The target is a putative acetyltransferase from Lactobacillales, the lactic acid bacteria.

Target sequence: MILTIETLSVQPNQALQTYLSNVDRLEGGFSNPADKSDLLNEHAFIAWLQRMDNHAHGIDLPAGFVNQTLYFFKNDDRYVGIGKLRHRLTPALYVDGGHIAYGGVPHELRGHGIGTDMLHLLLIEAQQLGIQTPRATTTLNNFASQHILQANGFTQVGKNKKHLIFELQKKQQ

The site centres on a helix of the target, where hydrophobic L121, L123 and I124 lie among polar D117, H120, Q127 and Q128. Nearby are N152 and loops from both ends of the chain. The binder is a nanobody, with three variable loops (CDR1, CDR2 and CDR3) on a framework.

Starting binder sequence: QVQLQESGGGLVQAGGSLRLSCAASGNSISNLAMGWYRQAPGKEREFVAAILRTGSTYYADSVKGRFTISRDNAKNTVYLQMNSLKPEDTAVYYCASISLVYWGQGTQVTVSS

Computed backbone of the complex, before any changes:
């Protein structure tokens, strides 16, 4: 299954709007960045897209937020995943959030390597943003995500009440 | 475990071409996402190109249209074709898996004006 990665474009996109309306039911541990009101109609959705574009550029960030970019994953014309990269970490985000989050894979497509492919694409994006040792978090009971991270060079570096924290380790030459 | 060895670097005039090879041994790399990175003197290592297990390719903006990554799984090898080379492409080039679990020792590319 071939994935394409895209960042948002501030324009009408019914397919993306429909996908986001369902993402809360598709994957645990990944918070839907769009509220119910953001998805109410096309005008609300375009306003939400503009806010997400603003956040990628550091404009009008809520308290505790840093610059962050949303990525959407497609197979052909179908949205099959969502990812987020925070461009830097505050002390709070260092221990509970990290750089990388991803999920939203439809149940019927699980077990096809989509999670691994999304992680690889997000690692490419992280490198382009200058992130050398990215951190990722996953819930304590998401064993599939934990295995994917470990198989791809991440090592657990922390744990809190809700999450395990992983960091990509740089191999010595 | 996988060992990676780059070759094909050298000195080339601006506008010229080089083809880098990354031969893998130990195990197959056919299921790995592979990439090329480069590091110029006094700079941080930067992403150049990637190829996923599916054959999908990705490039840094600075090399799009000039560089082509490819793979030959039968030879367990990844390639970087570099065309229209510029002095700013001068660097040590490294082959690696995208997760950086495996990476090579590097090959020097020097582009003269």
């Amino acid at each position: 299954m071939i994935l394409t990665i895209e960042t948002l474009s501030v324009q009408p996109n019914q397919a993306l709007q429909t996908y986001l309306s369902n993402v809360d039911r598709l994957e645990g541990g990944f918070s839907n960045p769009a509220d119910k009101s953001d998805l109410l109609n096309e005008h609300a959705f375009i306003a939400w897209l503009q806010r997400m574009d603003n956040h990628a550029h550091g404009i009008d960030l809520p308290a505790g937020f840093v610059n962050q970019t949303l990525y959407f994953f497609k197979n052909d014309d179908r949205y099959v995943g969502i990812g987020k990269l925070r461009h830097r970490l505050t002390p709070a985000l260092y221990v509970d959030g990290g750089h990388i989050a991803y999920g939203g894979v439809p149940h019927e497509l699980r077990g096809h390597g989509i999670g691994t492919d999304m992680l690889h694409l997000l690692l490419i994006e992280a490198q382009q943003l200058g992130i050398q040792t990215p951190r990722a978090t996953t819930t304590l009971n998401n064993f599939a995500s934990q295995h994917i991270l470990q198989a791809n060079g991440f090592t657990q570096v922390g744990k809190n009440k809700k999450h395990l924290i992983f960091e990509l380790q740089k191999k010595q030459q | 475990q996988v060992q990676l060895q780059e070759s094909g670097g050298g000195l080339v005039q601006a506008g010229g071409s080089l083809r880098l090879s990354c031969a893998a041994s130990g195990n197959s790399i056919s299921n790995l996402a592979m990439g090329w990175y480069r590091q110029a003197p006094g700079k941080e290592r930067e992403f150049v190109a990637a190829i996923l297990r599916t054959g999908s390719t990705y490039y840094a903006d600075s090399v799009k249209g000039r560089f082509t990554i490819s793979r030959d799984n039968a030879k367990n090898t990844v390639y970087l074709q570099m065309n229209s080379l510029k002095p700013e492409d001068t660097a040590v080039y490294y082959c690696a898996s995208i997760s950086l679990v495996y990476w090579g020792q590097g090959t020097q590319v020097t582009v003269s004006s």

At the outset, the binder's CDR2 places L52 against target L121, Y58 against L121 and I124, and T54 against I2, while its R53 forms a salt bridge with target D117. Binder A33 in CDR1 meets target H120, CDR3 reaches the helix and N152, and the framework adds further contacts. All structures and effects described here are computed predictions of the interface, not measurements. Each design is built on and compared with the best so far, called the current lead.

Introduce V101L and what you get is a predicted improvement in binding. The valine, in CDR3, only grazes target N152, G153 and K171, whereas leucine rests against G153. Its extra carbon plausibly closes a small gap, although contacts from binder F47 to target Q127 and binder T54 to target I2 disappear. This design becomes the current lead.

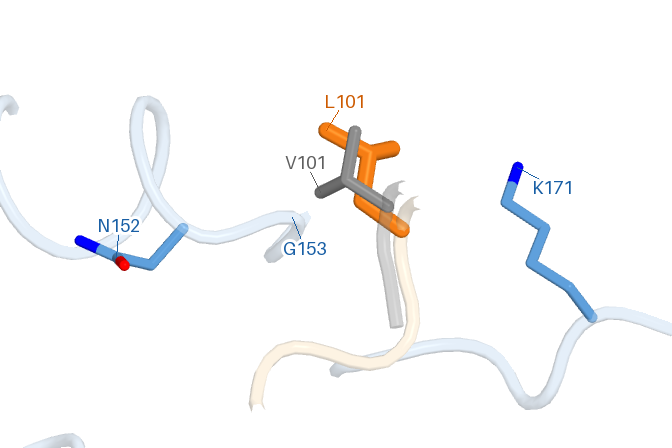
V101L is shown near target N152, G153 and K171, with the old side chain gray, the new one orange and target residues blue. Only one of the repeated predictions is pictured each time, with dashes for its possible hydrogen bonds; the discussion ignores those that don't recur across predictions.

In the L52R variant, the predicted interaction with the target is greatly weakened. Leucine at this CDR2 position lies against target L121, but with arginine the binder cannot be placed reliably. A long, charged side chain presumably suits this hydrophobic spot poorly, and L52 stays.

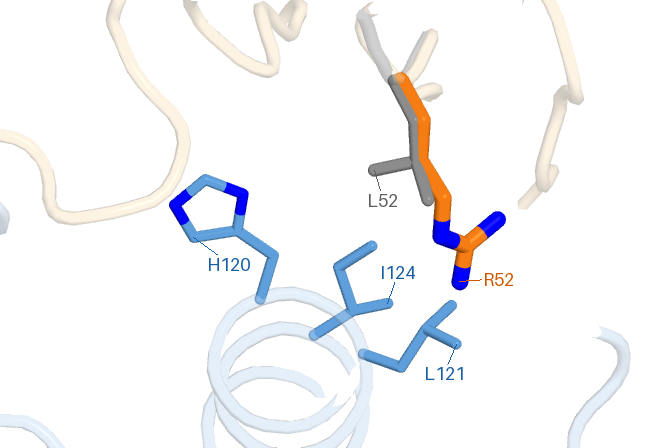
L52R is laid onto the earlier design's pose, beside target H120, L121 and I124.

The L52F variant's engagement with the target is predicted to fade. Phenylalanine keeps the contact with target L121 and adds D117 and H120. Elsewhere, binder S56 and Y58 gain contacts, but binder F47 leaves target Q128 and binder A50 leaves target I124. The ring may fit only by unsettling its neighbours, so touching more residues need not help. The current lead stands.

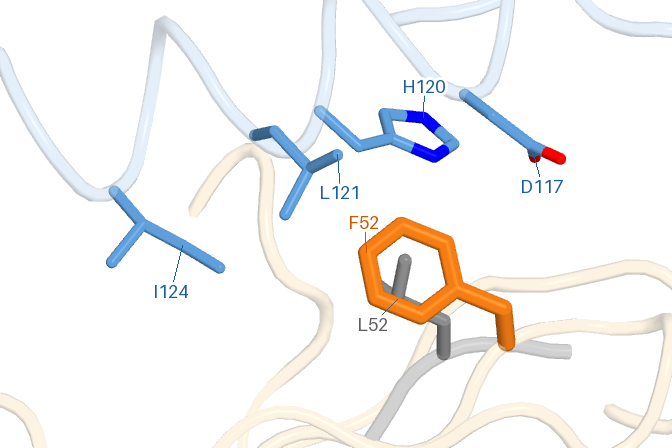
L52F is shown with target D117, H120, L121 and I124.

R53N is expected to leave the binder holding the target far less tightly. Arginine in CDR2 pairs with the negative charge of target D117, and the variant has no dependable modelled position. Asparagine is shorter and neutral, so it probably removes that anchor without supplying another. R53 is kept.

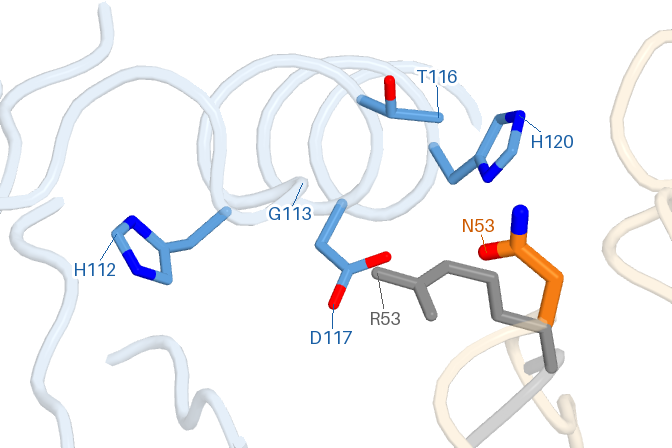
R53N is shown with target H112, G113, T116, D117 and H120.

The Y58W variant shows sharply reduced predicted binding. Tyrosine, at the end of CDR2, sits against target L121 and I124, while the tryptophan design yields no trustworthy arrangement. The double ring may be too bulky for this surface, and it is not carried forward.

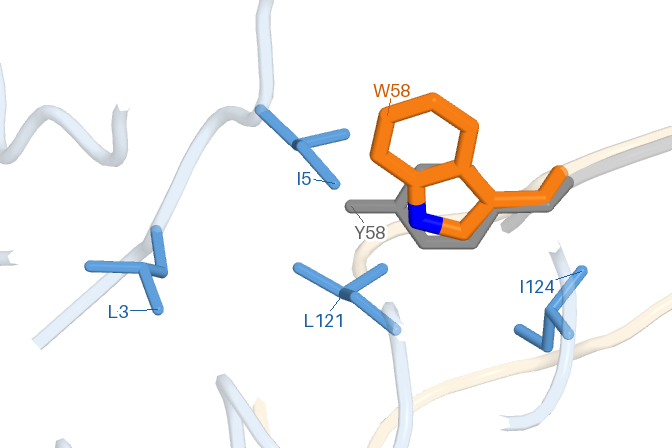
Y58W is shown with target L3, I5, L121 and I124.

Introduce T54S/S99N and the prediction is better binding. In CDR2, a threonine that only brushes the target gives way to a serine that hydrogen-bonds to target D117. In CDR3, simple contact with target N152 becomes a hydrogen bond to its backbone. Binder L52 also gains target D117 and binder L100 gains target Q127, while R53 loses its salt bridge. The new hydrogen bonds may compensate, though neither substitution can be credited alone. Both join V101L in the current lead.

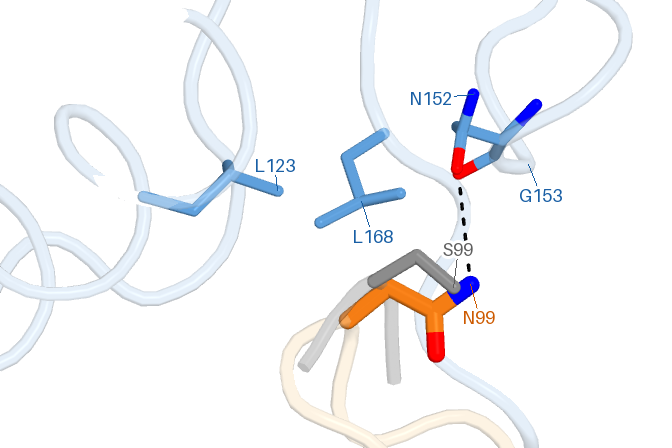
S99N is shown with target L123, N152, G153 and L168.

In the L52I/S54T variant, the modelled interaction is weakened. Isoleucine keeps target L121 but loses D117, and threonine leans on target I2 instead of bonding to D117. The binder's R53 salt bridge returns, but its L100 leaves target Q127. Losing the serine's hydrogen bond is a plausible cost, although the two effects cannot be separated. Neither substitution is kept.

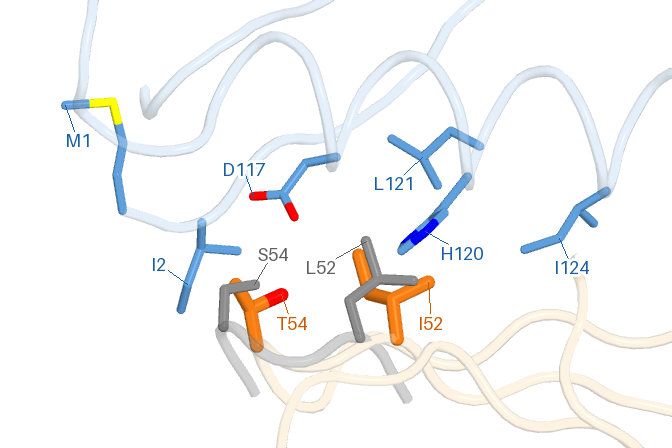
L52I/S54T is shown with target M1, I2, D117, H120, L121 and I124.

With Y58F, predicted engagement with the target falls off. Both rings contact target L121, but in the current lead the tyrosine also hydrogen-bonds to the backbone of target L3. Phenylalanine lacks the hydroxyl, and seems to give up that bond for nothing in return. The current lead is unchanged.

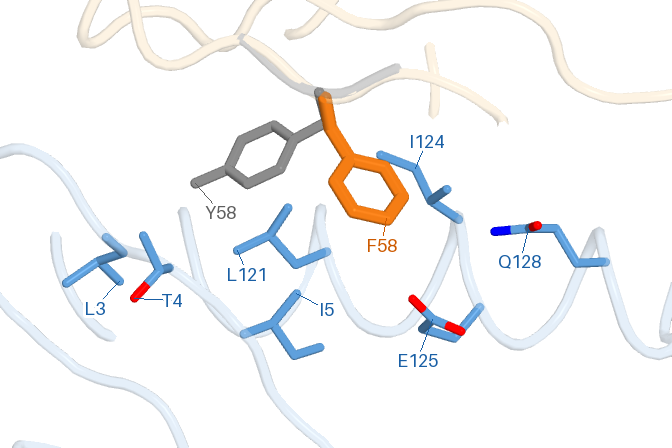
Y58F is shown with target residues including L3, I5, L121 and I124.

S54K/N99R is predicted to leave the binder attached much less tightly. The residues replaced hydrogen-bond to target D117 and the backbone of N152, and the new design has no reliable placement. Lysine near an aspartate may look attractive, but one or both long, positive side chains may not fit where short ones do. The pair is dropped.

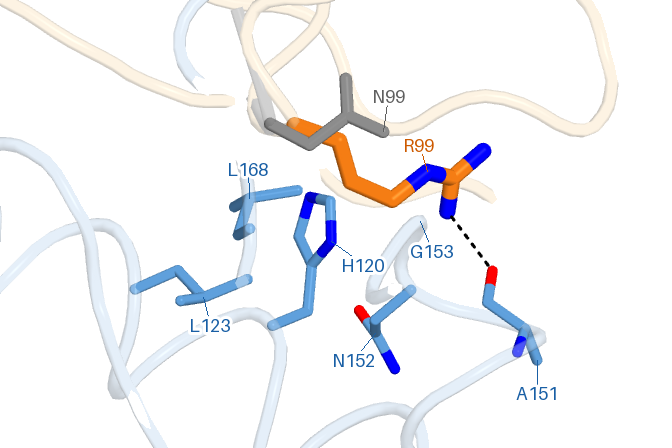
N99R is shown with target residues including H120, L123, N152 and L168.

The S54V/N99H variant shows a large loss of computed binding. Again, the binder's position is too uncertain to read contacts from. Valine has no hydroxyl to offer target D117, and histidine's ring may not reproduce the bond to the backbone of target N152. Either could be responsible, and neither is retained.

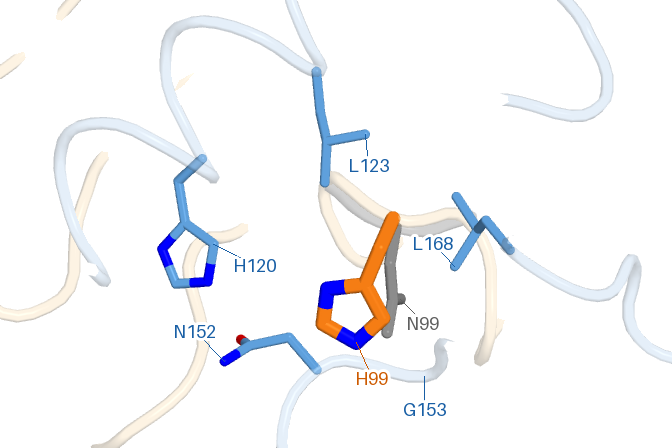
N99H is shown with target H120, L123, N152, G153 and L168.

Introduce L52I/Y58G and you get a decline in predicted binding. Isoleucine touches target D117, H120 and L121, but glycine gives up tyrosine's hold on target L3 and L121 and scarcely reaches the helix. The binder shifts, gaining framework contacts with target Q173 while CDR3 loses contacts with N152 and Q127. Removing the side chain at 58 may take away a support, though this design does not isolate it. The current lead holds.

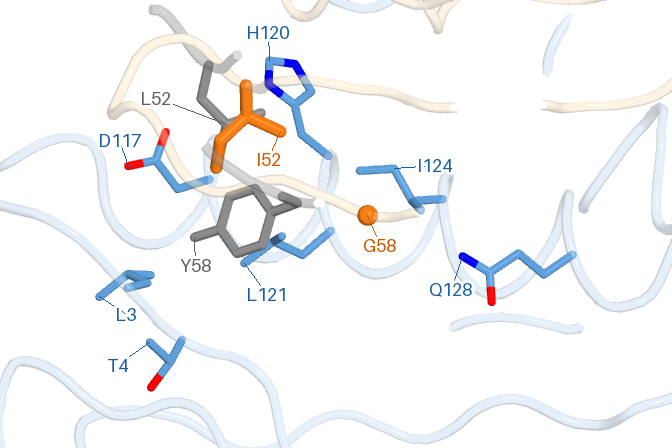
L52I/Y58G is shown with target residues including L3, D117, L121 and I124.

In the A33V/Y102M variant, the computed interaction is much weaker. Valine in CDR1 contacts target H120 as alanine does, and CDR3 position 102 goes from no consistent contact to a glancing one with target K171. The binder moves, separating its L52 from target L121 and its Y37 and L100 from target Q127. Valine's bulk could be pushing it off the helix, but methionine may contribute too. Both are set aside.

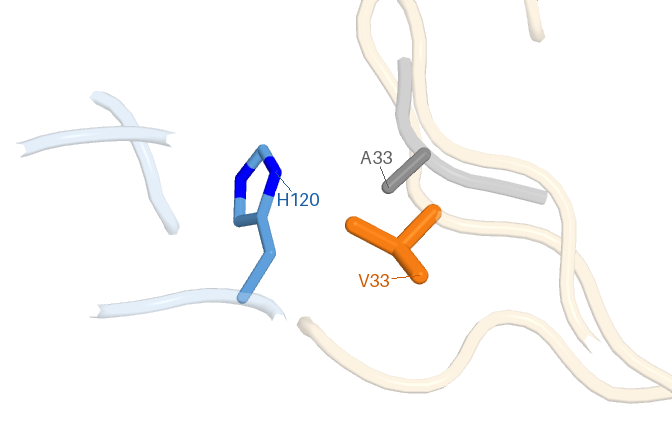
A33V is shown with target H120.

The L101P variant's modelled engagement drops steeply. In the current lead, this CDR3 leucine lies against target K171. The proline design instead forms a backbone hydrogen bond with target Q172, and other binder residues bond to K171 and Q173. Meanwhile, binder I98 and L100 both lose target Q127. Proline restricts the backbone and may redirect the loop toward the target's tail at the helix's expense. L101 stays.

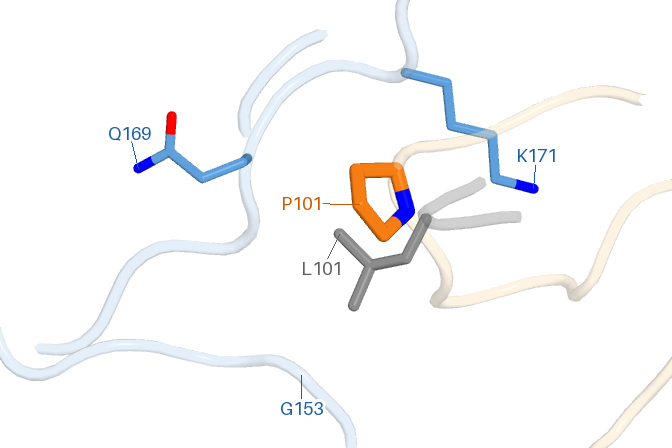
L101P is shown with target G153, Q169 and K171.

Y58M is expected to leave the binder gripping the target more tightly. Methionine gives up the hydrogen bond to target L3 but keeps L121 and adds I5, I124 and E125. Its flexible, hydrophobic chain probably follows the surface between strand and helix better than a rigid ring, which would explain why it can afford to lose that bond when phenylalanine cannot. Y58M enters the current lead.

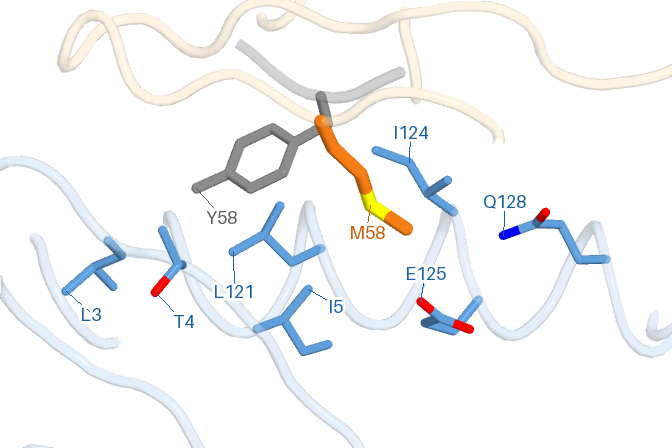
Y58M is shown with target residues including I5, L121, I124 and E125.

The L100H variant shows greatly reduced binding in the prediction. Leucine in CDR3 rests on target Q127, and histidine keeps that contact while adding a hydrogen bond to it. The contacts do not explain the loss. L100 is retained.

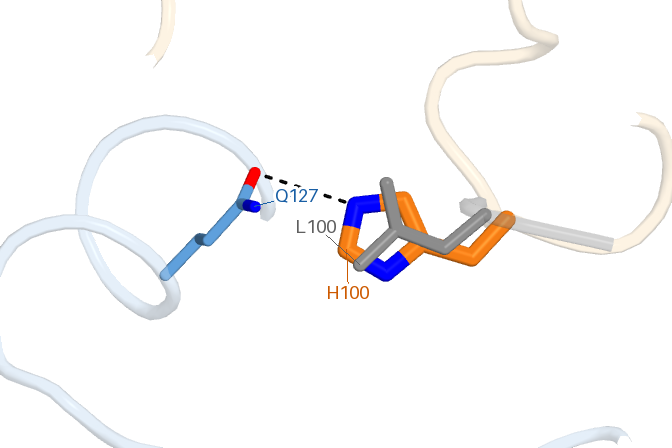
L100H is shown with target Q127.

Introduce N99Q and there is essentially no shift in predicted binding. In the current lead, the asparagine now lies against target L168. Glutamine, one carbon longer, does the same and hydrogen-bonds to target N152, while binder I98 gains target H120 and L123. Either amide appears acceptable, and N99 stays.

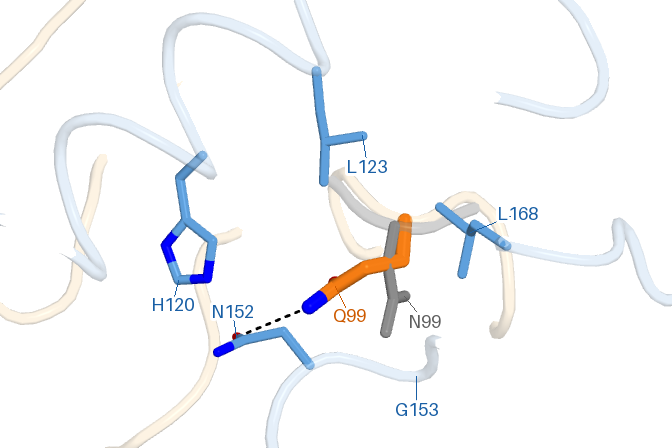
N99Q is shown with target H120, L123, N152, G153 and L168.

The best design overall is T54S/Y58M/S99N/V101L. It is predicted to bind far better than the starting nanobody, and its interface is modelled with confidence.

Final binder sequence: QVQLQESGGGLVQAGGSLRLSCAASGNSISNLAMGWYRQAPGKEREFVAAILRSGSTMYADSVKGRFTISRDNAKNTVYLQMNSLKPEDTAVYYCASINLLYWGQGTQVTVSS

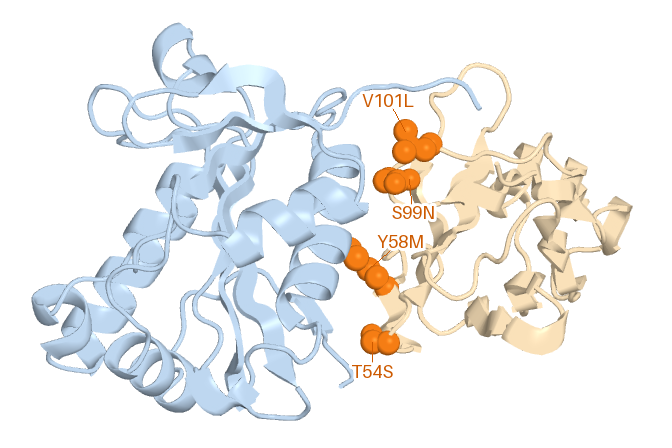
The final complex is shown with the target pale blue, the binder pale orange and the side chains of T54S/Y58M/S99N/V101L as orange spheres.

For this target, the predictions favor a binder that covers the helix around L121 and I124 with well-fitted hydrophobic side chains: leucine at 52 and methionine at 58, supported by binder F47 and I98. At one end of this patch, they favor a small binder A33 against target H120 and a serine at 54 bonding to target D117. At the other, binder Y37, L100 and the backbone of I98 hold target Q127. Leucine is preferred at binder position 101 and either amide serves at 99, although the benefit of S54 and N99 is seen only as a pair. Binder R53 is best kept, even though its salt bridge does not persist.

The predictions disfavor arginine or phenylalanine at binder position 52, tryptophan or phenylalanine at 58, histidine at 100 and proline at 101. Paired substitutions warn, less directly, against isoleucine at 52, glycine at 58, larger residues at 33 and 54, and arginine or histidine at 99. Above all, they favor preserving the fit along the helix, since extra contacts or hydrogen bonds alone do not reliably improve computed binding.